# Side-chain swaps in a nanobody designed against UPF0102 protein EZJ44_01970

Target, UPF0102 protein EZJ44_01970 from Actinomycetaceae: MSNESYFVETPLVDELLRCSRQDLGRWGEACARRYLENHDFVVYESNWRTRGGELDVIGYDPKREAIVAVEVKTRRRIGAGRPEEAITPAKLQRLRALLVQWVLNSGLHPNKLAIDSVGVHVQTHGYTLQHIKDIV

Starting nanobody binder, numbered sequentially: ELQLVESGGGLVQAGGSLTVSCAASGDTFNINVMGWSRQAPGKERELVAEISSGGYPYYADTVKGRFTISRDNAKNTLYLQMNSLKPEDTAMYYCAADTFDPFSGDPTHWGQGTQVTVSG

All structures and effects were computational predictions, and none was confirmed by experiment.

## D106->F

Binder D106, in CDR3, only grazed target G81 and R82. Swapping it for phenylalanine was predicted to improve binding, and this mutant replaced the starting design as the reference. F106 packed against target K73, T74, R75, G119, V120 and H121, and its backbone hydrogen-bonded to R75. The ring probably covered a strand surface that aspartate had left unused.

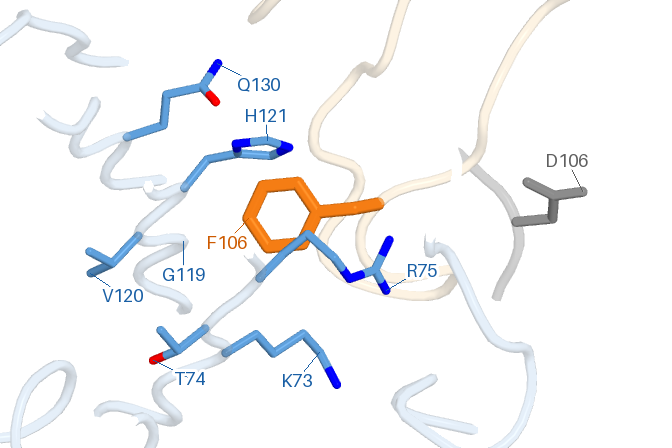
D106->F near target K73, R75 and G119 to H121, with the old binder laid onto the new pose (old side chain gray, new orange, target residues blue). These views use one predicted model apiece and draw its polar contacts as dashes; the text counts only contacts that most of the models share.

## G54->V + S104->K

Binder G54 (CDR2) and S104 (CDR3) made marginal contact with target F7 and A86, respectively. Predicted affinity rose, and both swaps entered the reference. V54 packed against F7, while K104 still only brushed A86. Added hydrophobic contact was a plausible cause, although neither swap was tested alone.

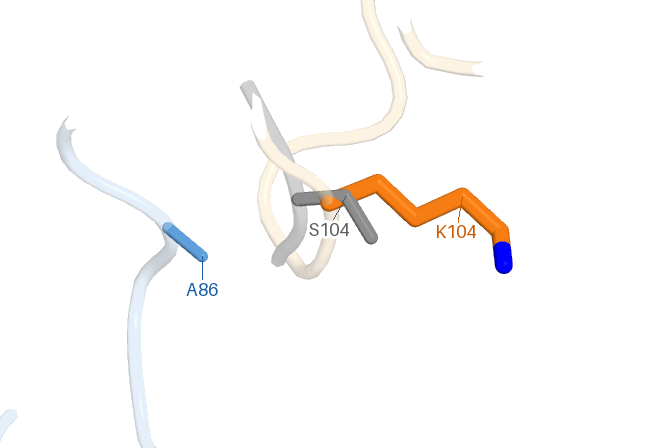
S104->K beside target A86.

## Y56->K + K104->Y

In CDR2, binder Y56 lay against target F7, T124 and H125 and hydrogen-bonded to E9; binder K104 skimmed target A86. The pair was predicted to impair binding. In a shifted pose, K56 kept the F7 contact and formed a salt bridge with E9, while Y104 rested on A86. These gains may not have offset the lost packing against T124 and H125.

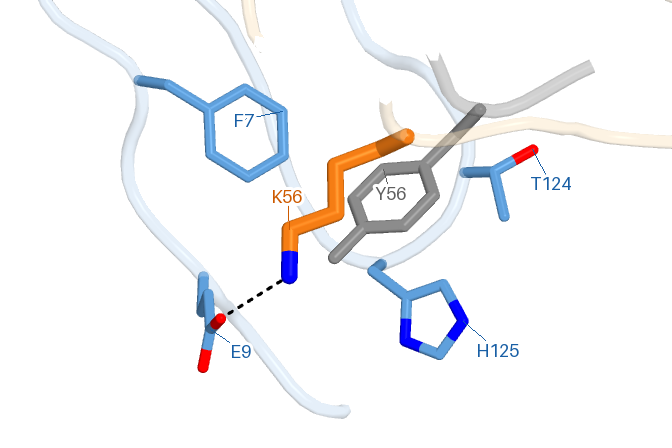
Y56->K with target F7, E9, T124 and H125.

## Y56->M + F106->I

This mutant removed two binder rings: Y56, beside target F7, E9, T124 and H125, and F106, which in the current reference lay against target R75, R76, R77, I78 and H121. Predicted affinity fell sharply. M56 retained only H125, and I106 contacted target K73 and R75. Both replacements probably covered less surface, but their effects could not be separated.

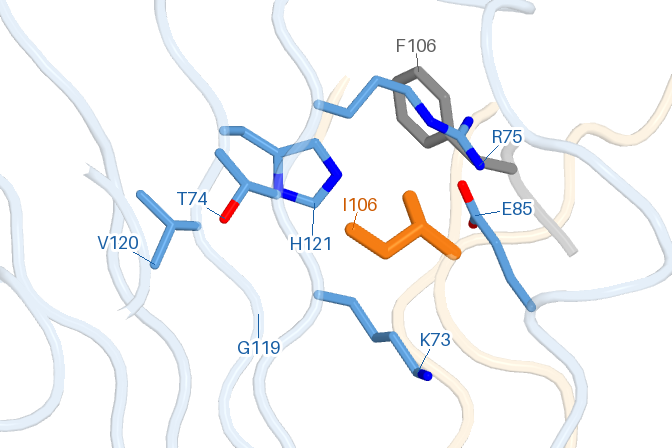
F106->I with target K73, R75, E85 and H121.

## V54->N + F106->N

Binder V54 touched target F7, and binder F106 spanned target R75 to I78 and H121. With asparagine at both positions, predicted affinity decreased greatly. The pose moved, with N54 still against F7 but N106 contacting only R75. A small polar amide was likely a poor substitute for the ring, though the swap at 54 may have contributed.

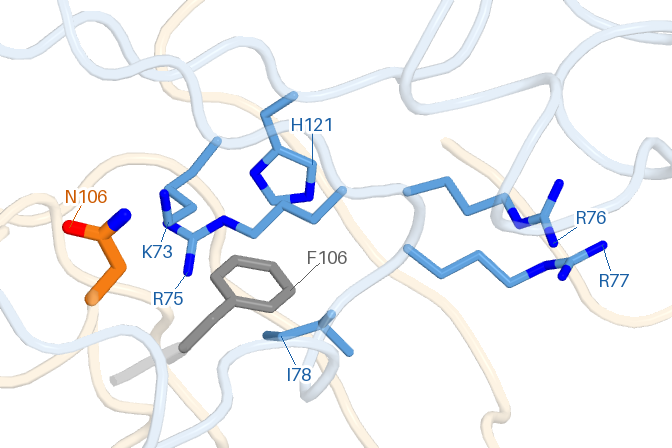
F106->N with target K73, R75 to I78 and H121.

## F106->L

Binder F106, the ring against target R75 to I78 and H121, was next replaced alone. The swap was predicted to impair binding severely. L106 packed against target K73 and made a backbone hydrogen bond to R75, but lost the ring's other partners. Hydrophobicity alone thus appeared insufficient, suggesting a need for a broad, flat side chain.

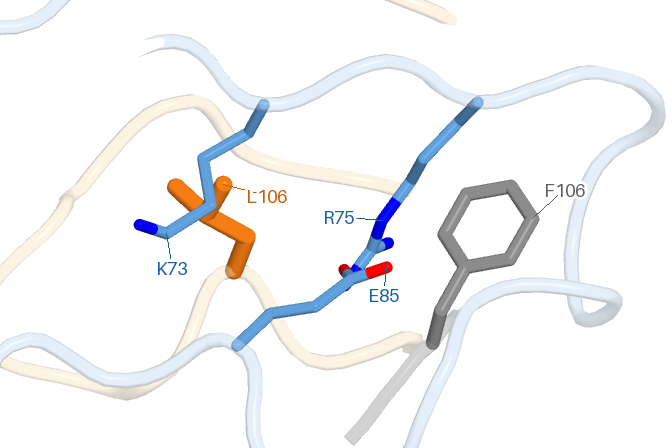
F106->L near target K73, R75 and E85, with the old binder laid onto the new pose.

## P107->L

Binder P107, in CDR3, rested on target I78. Predicted affinity fell with leucine in its place. L107 left I78 and only grazed target R75. Besides supplying a contact, proline may have restrained the backbone next to binder F106.

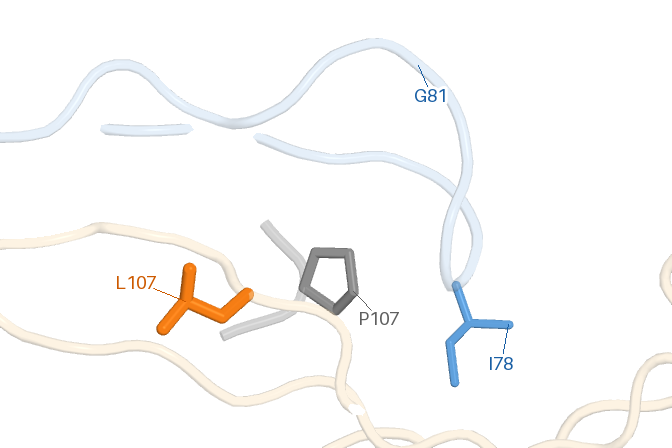
P107->L with target I78 and G81.

## Y56->G + F106->I

Binder Y56 engaged target F7, E9, T124 and H125, while binder F106 covered target R75 to I78 and H121. Replacing both brought a large decrease in predicted affinity. The pose shifted, G56 had no stable contact, and I106 touched only R75. Losing aromatic packing at two separate patches was the likely cause.

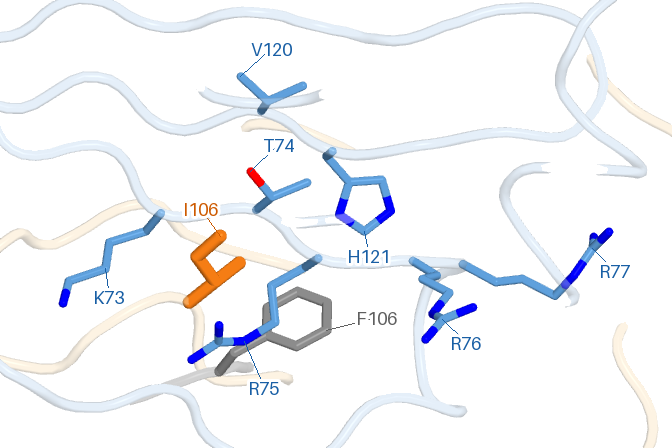
F106->I with target K73 to R77, V120 and H121.

## P102->Q + G105->A

In CDR3, binder P102 shared a backbone hydrogen bond with target I87 and packed against S117 and I135; binder G105 lay loosely near target R75, E84 and A86. Predicted affinity fell steeply. Q102 touched target I132 and I135 but lacked the I87 bond, and A105 met target K73. The loop's shape may have depended on proline's rigidity, glycine's freedom, or both.

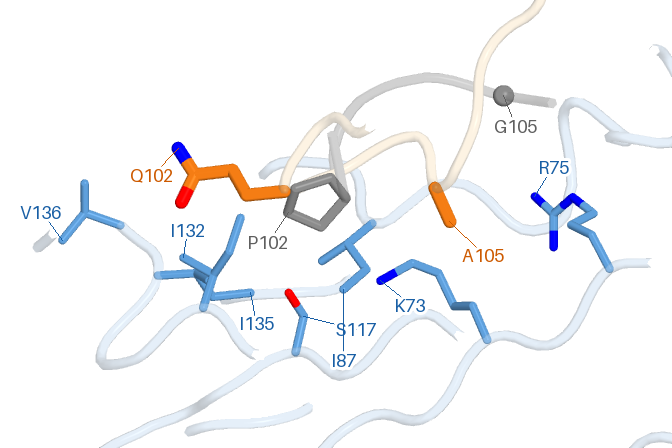
P102->Q + G105->A with target K73, I87, S117, I132 and I135.

## D98->Q

Binder D98, in CDR3, formed a salt bridge with target R75. The neutral replacement was predicted to impair binding. In an altered pose, Q98 packed against target I78 and H121 and hydrogen-bonded to the latter. These contacts apparently did not compensate for the missing charge pair and reduced packing around target R77.

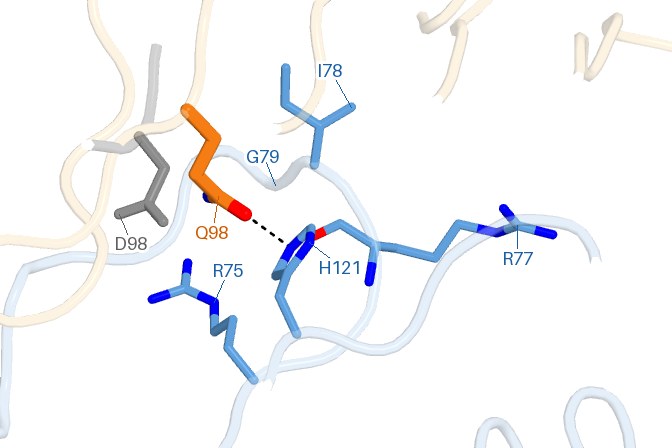
D98->Q with target R75, R77, I78 and H121.

## Y58->N + F106->L

Binder Y58, in CDR2, leaned on target R77, and binder F106 on target R75 to I78 and H121. Predicted affinity decreased sharply. N58 merely brushed target T124, L106 contacted target K73 and R75, and the shifted binder lost its E50 salt bridge to R77. Because F106->L alone had already caused a large predicted loss, the cost of Y58->N remained unclear.

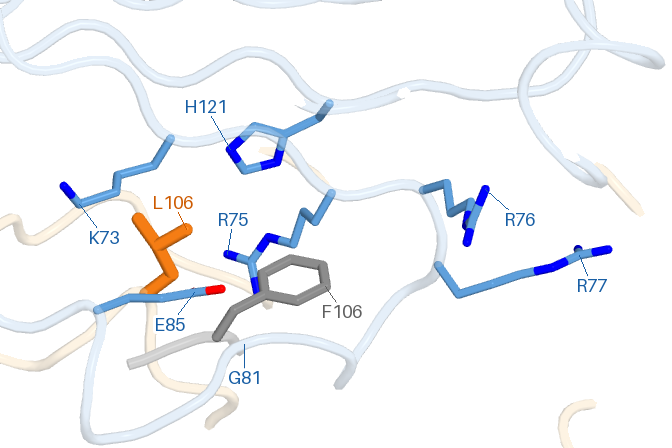
F106->L with target K73, R75, R77 and H121.

## F100->L

Binder F100, in CDR3, lay across target G119, V120, H121, T128 and Q130. For the leucine mutant, predicted affinity fell. The pose changed, leaving L100 with packing against H121 and a backbone hydrogen bond to Q130. Leucine probably could not span the two target strands as fully as the ring.

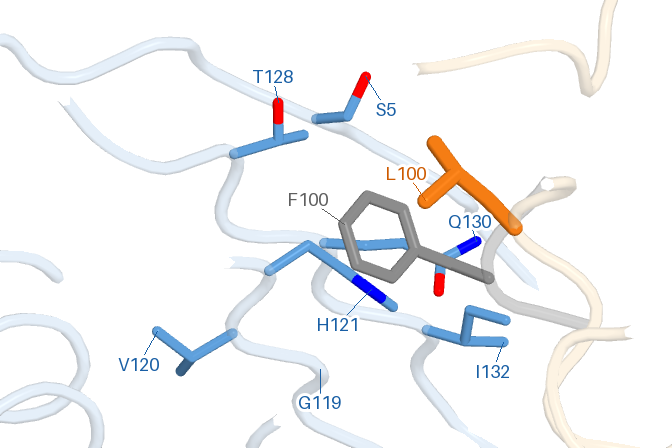
F100->L with target G119 to H121, T128 and Q130.

## G35->Y

Binder G35, in CDR1, scarcely reached target I78. Tyrosine left predicted affinity essentially unchanged and was not retained. Y35 packed against I78 and hydrogen-bonded to target H121, but binder V33 and E50 lost their I78 contacts, and binder N32 its bond to target Q123. Gains and losses may have cancelled.

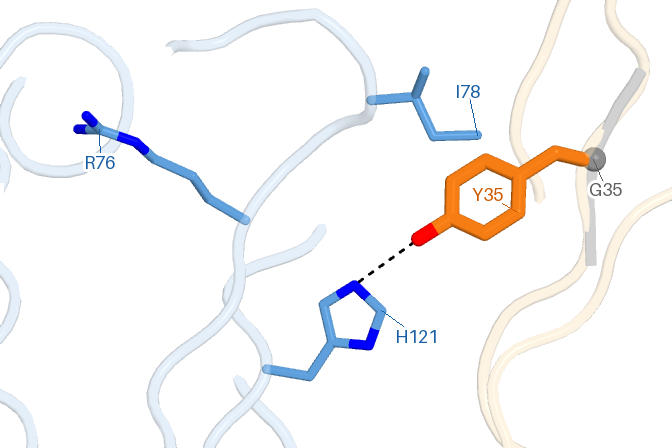
G35->Y with target R76, I78 and H121.

## F100->N + G105->K

Binder F100 covered target G119 to H121, T128 and Q130, whereas binder G105 only skirted target R75, E84 and A86. Together, the swaps were predicted to impair binding. N100 hydrogen-bonded to R75 and Q130, and K105 made little contact. The polar bonds perhaps failed to replace broad ring packing, although losing glycine could also have mattered.

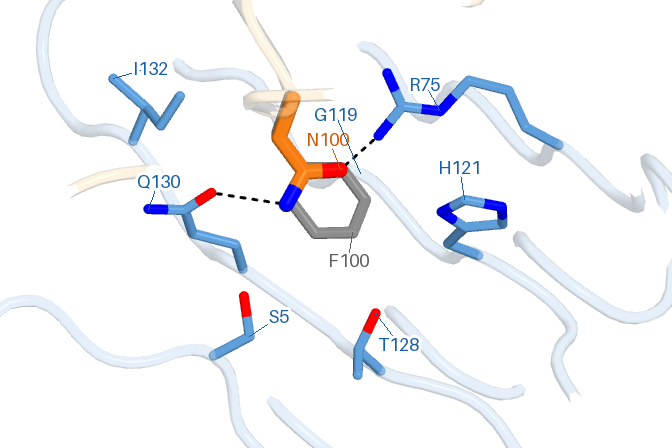
F100->N with target R75, H121, T128 and Q130.

## S52->Y

Binder S52, in CDR2, lightly touched target Q123. Enlarging it to tyrosine was predicted to impair binding greatly. Y52 packed against Q123, but binder N32 lost hydrogen bonds to target Q123 and T128, and binder E50 lost its salt bridge with target R77. The bulky ring probably disturbed these polar interactions.

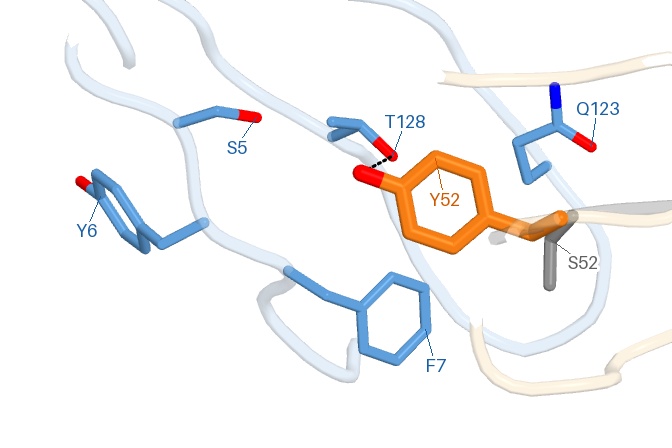
S52->Y with target F7, Q123 and T128.

## N30->T + G105->Y

Binder N30, in CDR1, hydrogen-bonded to target N3, and binder G105 sat loosely by target R75, E84 and A86. A large fall in predicted affinity followed. T30 made no lasting contact, Y105 packed against target E85, and binder F106 lost target R76 and R77. Either the missing hydrogen bond or a distorted CDR3 could have been responsible.

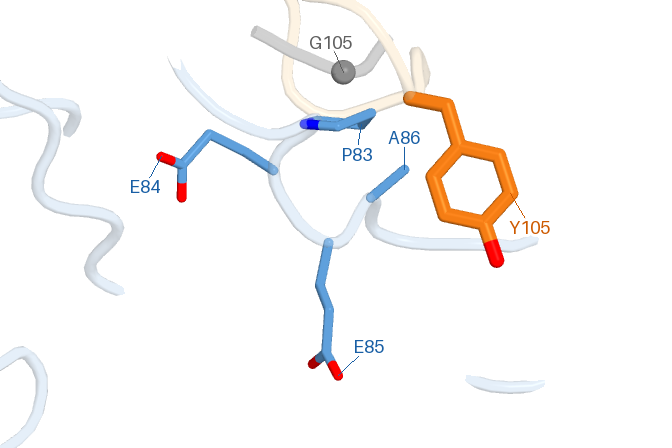
G105->Y with target P83 to A86.

## N32->D

Binder N32, in CDR1, hydrogen-bonded to target H121, Q123 and T128 and packed against T128. Predicted affinity increased, and the mutant became the reference. D32 kept the same contacts, and its carboxylate may have accepted hydrogen bonds more strongly. Elsewhere, binder S37 and F106 gained hydrogen bonds to the backbones of target G79 and R82, respectively, and binder W110 met target I78, so the benefit could also have been indirect.

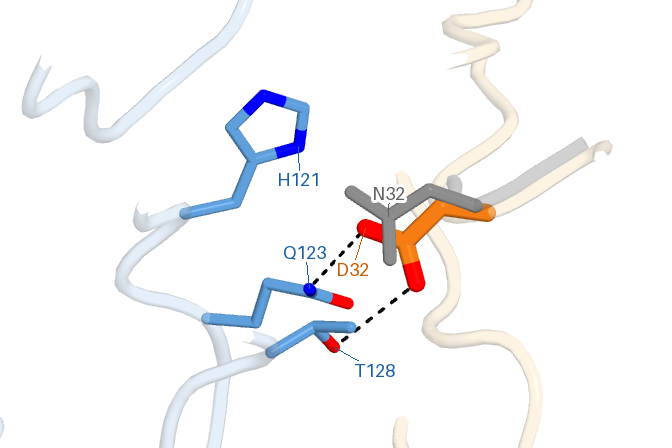
N32->D with target H121, Q123 and T128.

## D106->F + G54->V + S104->K + N32->D

The best design carried these four swaps, and its predicted affinity had risen far above that of the start, with a confidently modelled interface.

Final sequence: ELQLVESGGGLVQAGGSLTVSCAASGDTFNIDVMGWSRQAPGKERELVAEISSVGYPYYADTVKGRFTISRDNAKNTLYLQMNSLKPEDTAMYYCAADTFDPFKGFPTHWGQGTQVTVSG

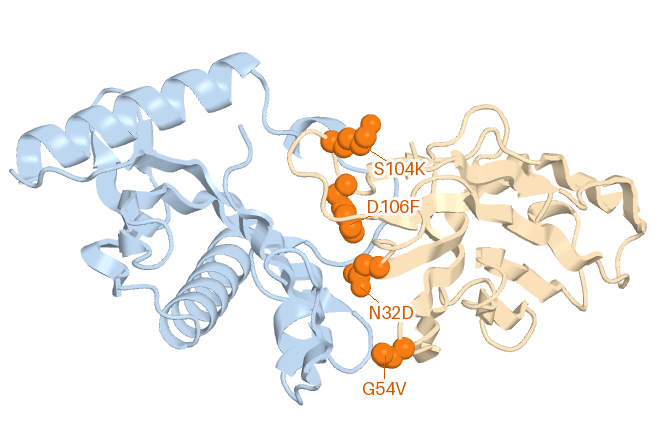
The whole final complex, with the target pale blue, the binder pale orange and side chains differing from the start as orange spheres.

Against this target, the predictions favored aromatic rings in CDR3: binder F106 against target R75 to I78 and H121, and binder F100 across the strands bearing target H121 and Q130. Leucine replaced neither adequately. They also favored binder Y56 and V54 around target F7, although that evidence came only from paired swaps. Short acidic side chains suited binder position 32, facing target H121, Q123 and T128, and binder position 98, facing target R75. Binder K104 was carried along without evidence of a contribution of its own.

The predictions further favored keeping binder P107 and, less certainly, P102 and G105, probably to preserve the shape of CDR3. They argued against removing the interface rings, neutralizing binder D98 or placing a bulky ring at binder position 52. New contacts were not enough in themselves, since several mutants gained them while losing established interactions and showed no rise in predicted affinity.